The target is a bacterial Rrf2 family transcriptional regulator.

Target sequence: MISQKAKYALRALVALTKIPAGESLMISEISRGQAIPKKFLEQILLELKRAGIVMSRRGRLGGYVLLRAPEQVTFGEVLRLIDGPIAPLPCLSKIAYRRCVDCAEESSCEIRHVFARVTIATREVLDRTTLADAVVANDVLV

Starting binder sequence: MSEALIRYKDRLWAQVDRIEAELKRRNPGFDQFELVDRNFRRFEALMGQVEAAIEPDYDILGVDLEALSTEELEELFIEVMGRAARIEQRMQ

Predicted complex (target, then binder):
């Protein structure tokens, strides 16, 4: 459901959320700290940079920082950037709608109705959860 | 970590790049993350092998990539990448 690429992207962003103001993380530091192969991280950080979520710095203090405040970046927007629409069934995607291969009637499909509720709940949580929230939530079992 | 092992890791990553280039030549839509997702259990197992000493295998660096089927290239990509990532993570 959530791709490994999206998991790595979110772990990298959380790592960047935790650094002190004025500091940055080099790609090797993110790779080591989050156990993400550098080859994957190179492509992920490029995509995040193109989307305006991170920026790179040059020179002795080179590395990556968040370009947007961590309170303004949601898990939902990052997942949509990396994986596209958040929909467990193709017929539940608003952007990339597809009929399931074996679907006879969407309006009467019992599993579609259940997964529609799951999708709504999932989107609500992800769209309300920021990078800043994730750092706080990781310290408690809630 | 020995200097020889660091050079081996760098050659493994270079081989990953060569395999990826050939896969993209055959299919411009090739996406390494989609391949990793399909093969994640194998990739994770290769990367997480901590029990054995890392002994370089130079045969995988000399493979004639054009002679391999696309399926064989994909298998080799995961194998080489998993080994490279394992060494990389152990060094850090």
């Amino acid at each position: 459901m959530i791709s490994q690429k999206a998991k790595y992207a979110l772990r990298a962003l959380v790592a960047l959320t935790k650094i002190p103001a004025g500091e940055s993380l080099m790609i090797s530091e993110i790779s080591r700290g989050q156990a993400i192969p550098k080859k994957f991280l190179e492509q992920i950080l490029l995509e995040l940079k193109r989307a305006g979520i991170v920026m790179s710095r040059r020179g002795r203090l080179g590395g990556y920082v968040l370009l947007r405040a961590p309170e303004q970046v949601t898990f939902g927007e990052v997942l949509r950037l990396i994986d596209g629409p958040i929909a467990p069934l193709p017929c539940l995607s608003k952007i990339a709608y597809r009929r399931c291969v074996d679907c006879a009637e969407e309006s009467s499909c019992e599993i579609r109705h259940v997964f529609a509720r799951v999708t709504i709940a999932t989107r609500e949580v992800l769209d309300r959860t920021t990078l800043a929230d994730a750092v706080v939530a990781n310290d408690v079992l809630v | 970590m020995s200097e020889a092992l660091i050079r081996y890791k760098d050659r493994l990553w270079a081989q990953v790049d060569r395999i990826e280039a050939e896969l993209k030549r055959r299919n411009p839509g090739f996406d390494q993350f989609e391949l990793v997702d399909r093969n994640f259990r194998r990739f994770e197992a290769l990367m997480g092998q901590v029990e054995a000493a890392i002994e370089p295998d130079y045969d995988i660096l000399g493979v004639d990539l054009e002679a391999l089927s696309t399926e064989e290239l994909e298998e080799l990509f995961i194998e080489v990448m998993g080994r490279a990532a394992r060494i990389e993570q152990r060094m850090q």

None of these binders has been made or tested, so every structure and binding outcome is a computed prediction.

How does Gln92Asn, in the binder's final loop, affect the favourability of binding?

Result: It is predicted to be about unchanged. Both amides hydrogen-bond to target Ser31 and rest against target Arg32, so the shorter one apparently reaches far enough. The starting design remains the template, the best design so far, on which each trial builds.

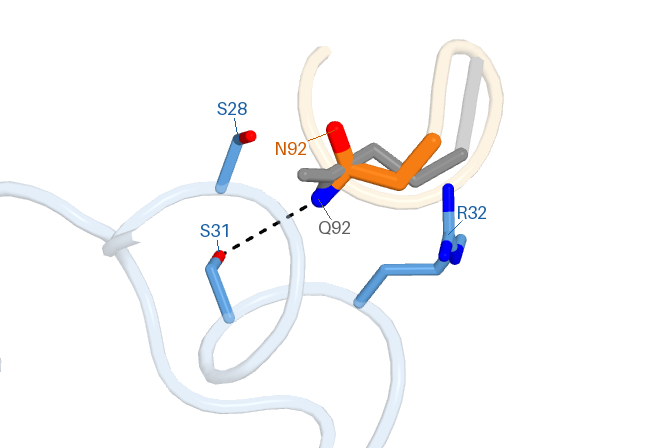
Gln92Asn near target Ser28, Ser31 and Arg32, with the old side chain gray, the new one orange and target residues blue. Only one of the repeated predictions is pictured each time, with dashes for its possible hydrogen bonds; only those that persist from model to model count as bonds in the text.

What consequence does Gln89Trp, in helix 4, have for binding?

Result: Predicted binding weakens. Glutamine lies against target Ala35, whereas the tryptophan variant cannot be placed reliably. The bulky ring may fit poorly, but there are no dependable contacts to confirm this. The swap is dropped.

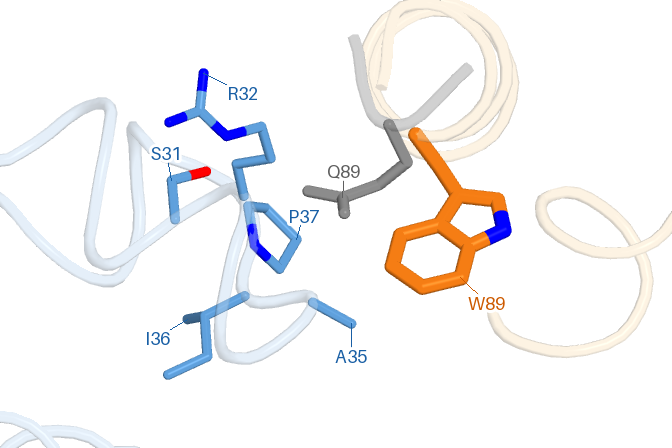
Gln89Trp near target Ser31, Arg32, Ala35, Ile36 and Pro37.

Does Gln32Met, in helix 2, leave binding better or worse than the template's?

Result: Far better, by prediction. Glutamine touches target Phe40 and hydrogen-bonds to target Gln43. Methionine gives up that bond and nestles against target Lys39 and Phe40. Its flexible, nonpolar chain probably suits the aromatic ring and lysine's hydrocarbon stem. This design becomes the template.

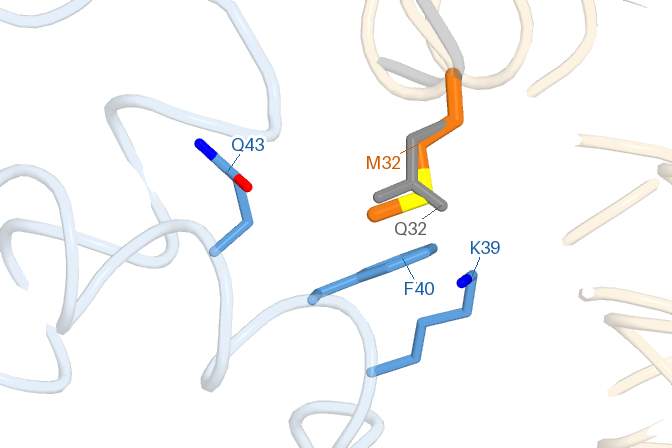
Gln32Met beside target Lys39, Phe40 and Gln43.

True or false: Trp13His/Val36Lys, in helices 1 and 2, would boost affinity?

Result: False; predicted affinity falls sharply. Trp13 leans on target Pro37 and Lys39, while histidine only grazes target Lys38. Lys36 keeps valine's contact with target Phe40 and hydrogen-bonds to target Tyr8, but binder Asp37 loses its hold on target Ser3 and Gln4. Lost packing and a charge beside a nonpolar patch could both contribute. Neither swap is kept.

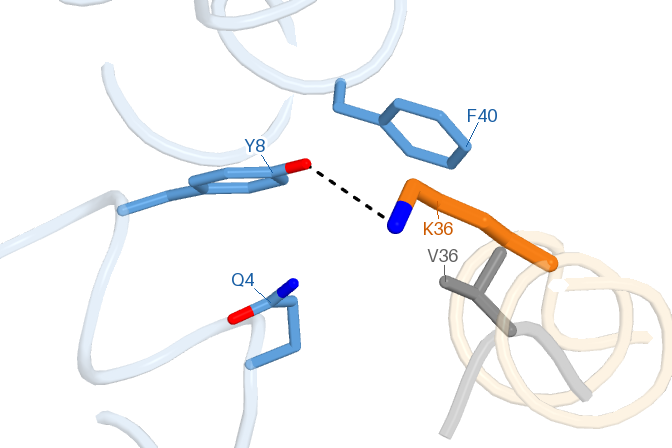
Val36Lys beside target Gln4, Tyr8 and Phe40.

How is the favourability of binding affected by Phe43Tyr, in helix 2?

Result: It is predicted to go down. Either ring meets target Phe40, but binder Asp37 loses packing against target Gln4, and binder Gln89 loses a hydrogen bond to target Ser31. Accommodating the added hydroxyl may shift the interface. Phe43 stays.

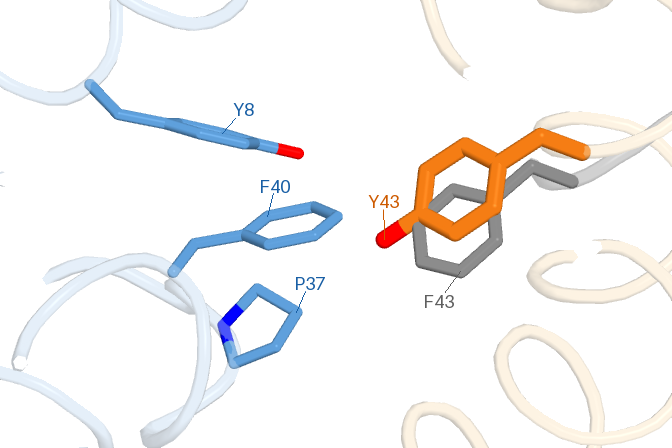
Phe43Tyr near target Tyr8, Pro37 and Phe40.

What does Trp13Tyr/Val36Leu, in helices 1 and 2, do to binding?

Result: Modelled binding becomes stronger. Tyr13 keeps tryptophan's contact with target Lys39, though not Pro37, while Leu36 retains target Phe40 and also reaches Gln4. Binder Met32 gains target Gln43 and binder Met81 gains target Lys39, although binder Gln89 and Gln92 lose hydrogen bonds to target Ser31. Fuller packing plausibly outweighs those bonds, but neither swap can be credited alone. Both join Met32 in the template.

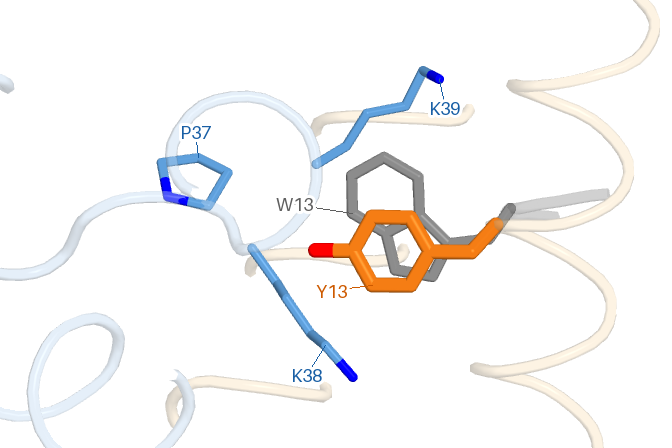
Trp13Tyr beside target Pro37, Lys38 and Lys39.

Is binding better or worse with Glu20Gln/Gln89Glu, in helices 1 and 4?

Result: It is predicted to be worse. The salt bridge from Glu20 to target Lys39 becomes a hydrogen bond, and Glu89 only brushes target Ala35, where glutamine sits snugly. Lost charge pairing is a likely cause, though either swap could matter. The template stands.

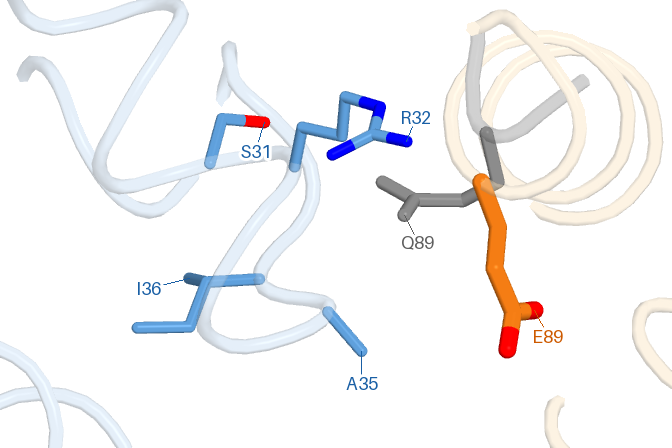
Gln89Glu near target Ser31, Arg32, Ala35 and Ile36.

True or false: Gly62Ala, in helix 3, would raise affinity?

Result: False; computed affinity stays about level. Alanine generally suits helices better than glycine, but neither makes lasting contact with the target here. A new hydrogen bond from binder Tyr13 to the backbone of target Lys38 brings no evident benefit. Gly62 stays.

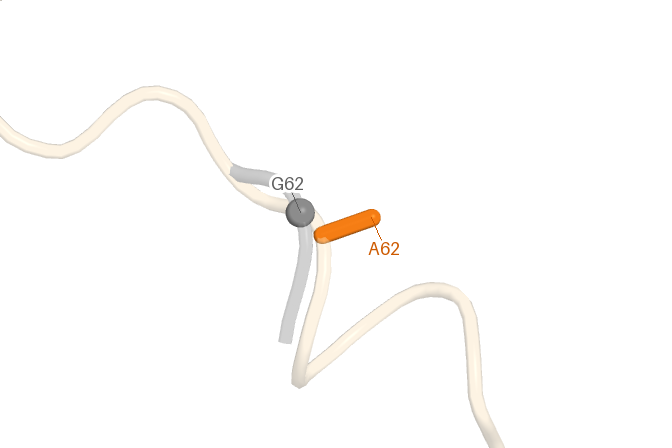
Gly62Ala, with no target residue close enough to be drawn.

How does Glu20Lys/Met81Val, in helices 1 and 4, affect the favourability of binding?

Result: It drops in the prediction. Lys20 forfeits the salt bridge to target Lys39, which may now repel it, and finds no stable partner. Met81 spans target Pro37, Lys39 and Phe40, whereas the shorter valine reaches only Phe40. New contacts between binder Tyr13 and target Lys38 apparently cannot compensate. Both swaps are discarded.

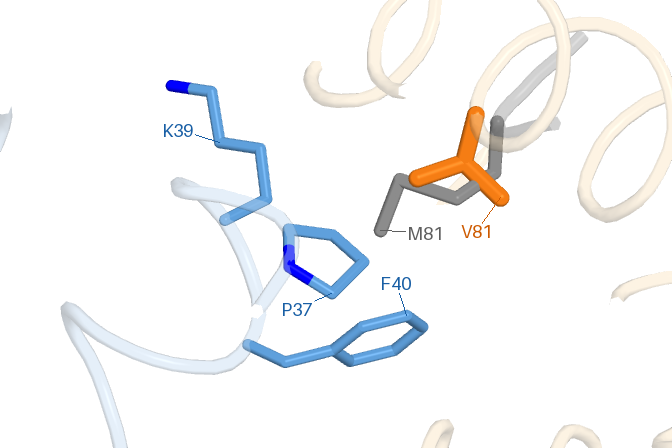
Met81Val beside target Pro37, Lys39 and Phe40.

What consequence does Asp17Val, in helix 1, have for binding?

Result: Binding is expected to weaken. Aspartate forms a salt bridge with target Lys39, which valine hardly touches. Because this swap comes alone, it gives more direct evidence that the lysine favors acidic partners. Asp17 stays.

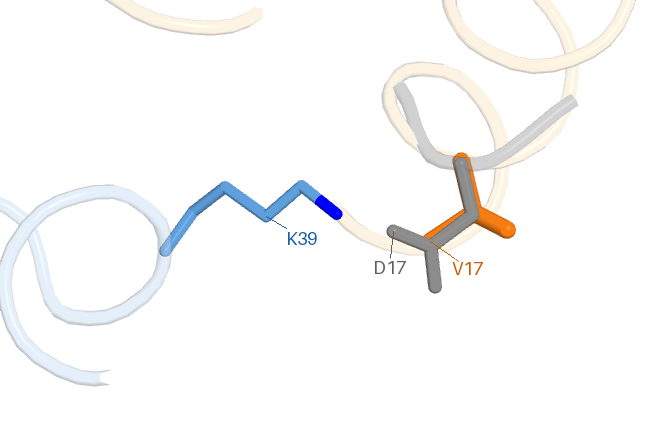
Asp17Val beside target Lys39.

Does Phe33Thr, in helix 2, leave binding better or worse?

Result: Far worse, as modelled. The ring fits against target Lys5, Phe40, Gln43 and Ile44. Threonine adds a hydrogen bond to Lys5 but no longer reaches Ile44. Binder Met32 also loses target Phe40 and Gln43, and binder Leu36 loses target Gln4, suggesting that the ring helps seat its neighbours. The template keeps Phe33.

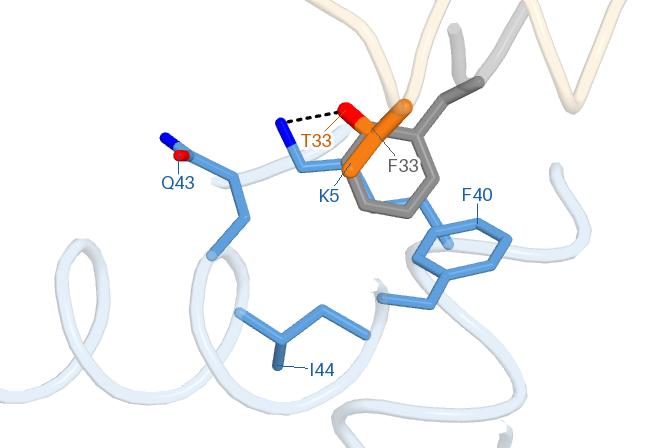
Phe33Thr among target Lys5, Phe40, Gln43 and Ile44.

True or false: Leu36Pro/Glu88Ser, in helices 2 and 4, would boost affinity?

Result: False; predicted affinity drops steeply. In the template, Leu36 touches target Gln4 and Phe40, and Glu88 hydrogen-bonds to the backbone of target Lys38. The variant's placement is too uncertain to reveal its contacts. Proline might distort the helix here, and serine might be too short. Neither is kept.

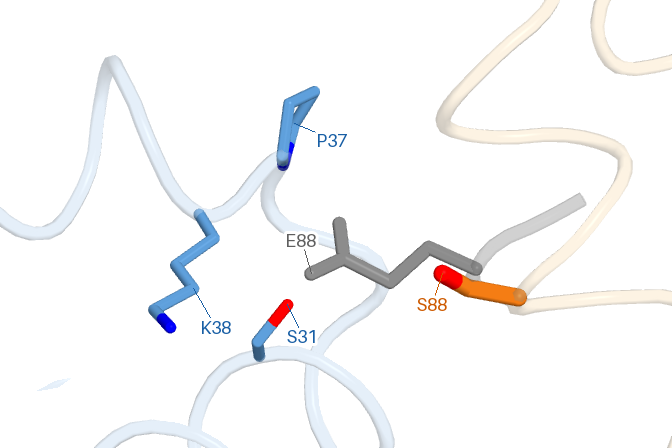
Glu88Ser, with the variant laid onto the template's pose, near target Ser31, Pro37 and Lys38.

How is the favourability of binding affected by Met91Gln, in the final loop?

Result: It is essentially unaffected in the prediction. Both side chains merely skim target Arg32, so their difference in polarity probably matters little. The template is unchanged.

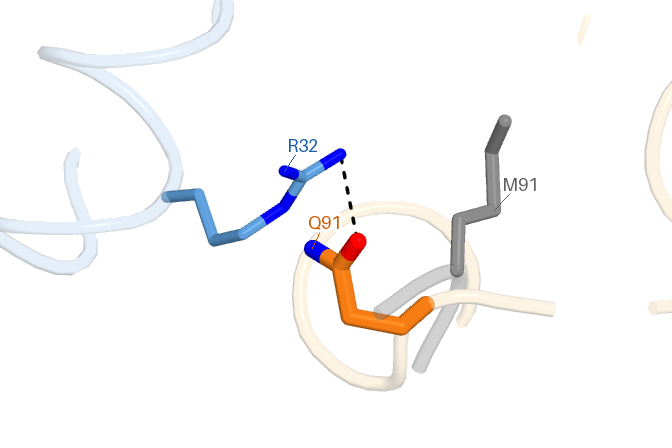
Met91Gln near target Arg32.

What does Tyr13Trp/Met81Leu, in helices 1 and 4, do to binding?

Result: Predicted binding is about the same. Either ring at position 13 rests on target Lys39. Leu81 keeps target Phe40 but loses Pro37 and Lys39, and binder Met32, Leu36 and Phe43 shed some packing. Binder Gln89 and Gln92 regain hydrogen bonds to target Ser31, perhaps offsetting the losses. Tyr13 and Met81 stay.

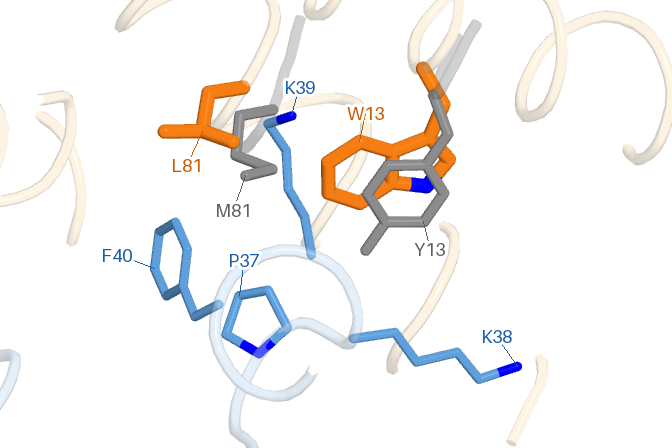
Tyr13Trp/Met81Leu near target Pro37, Lys38, Lys39 and Phe40.

Is binding better or worse with Phe77Val, in helix 4?

Result: It is computed to be far worse. Phe77 only grazes target Phe40, and valine has no persistent target contact, a difference that hardly explains the outcome. However, binder Met32 loses target Lys39 and Gln43, and binder Met81 loses target Lys39. The ring may brace these methionines from within the binder. Phe77 stays.

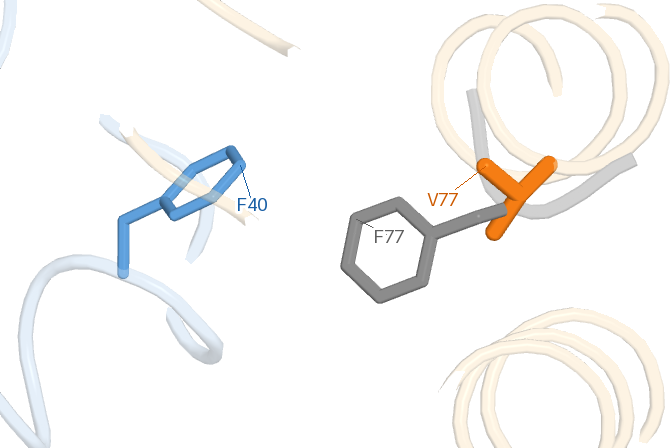
Phe77Val near target Phe40.

True or false: Phe40Pro, in the binder's helix 2, would raise affinity?

Result: False; modelled affinity stays roughly level, although proline often disrupts helices. Both residues meet target Gln4. Binder Met47 gains target Ala35, Ile36 and Pro37, while binder Tyr13, Ala85 and Glu88 lose target Lys39, Pro37 and Lys38, respectively. These shifts may cancel out. The swap is not adopted.

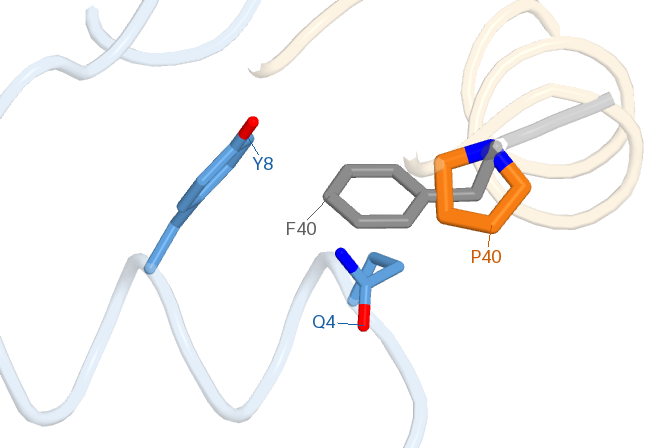
Binder Phe40Pro near target Gln4 and Tyr8.

The best design overall carries Trp13Tyr/Gln32Met/Val36Leu. Its interface is confidently modelled, and it is predicted to bind far better than the starting design.

Final binder sequence: MSEALIRYKDRLYAQVDRIEAELKRRNPGFDMFELLDRNFRRFEALMGQVEAAIEPDYDILGVDLEALSTEELEELFIEVMGRAARIEQRMQ

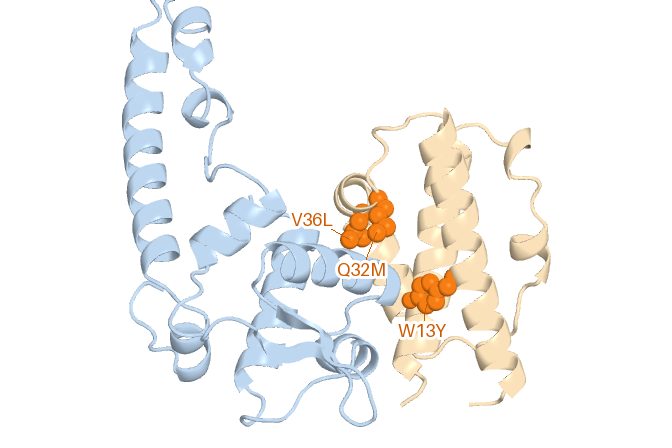
The final complex, with the target pale blue, the binder pale orange and the Trp13Tyr/Gln32Met/Val36Leu side chains as orange spheres.

The predictions favor a binder that surrounds target Phe40 with nonpolar side chains: flexible methionine at binder position 32, the clearest single gain, phenylalanine at 33 and 43, leucine at 36, and methionine or perhaps leucine at 81. Binder Phe77 appears to support this cluster. Target Lys39 is best served by the binder's acidic Asp17 and Glu20, with Val16 and a large aromatic ring at 13 alongside. Binder Asp37 and Glu88 add hydrogen bonds to the target backbone, though neither is tested alone, while binder positions 40, 62, 91 and 92 tolerate the swaps tried.

The predictions argue against shrinking binder Phe33 or Phe77, removing the acids beside target Lys39, or placing tyrosine at binder position 43 or tryptophan at 89. Lysine and proline at 36 also look risky, although each is seen only alongside another swap.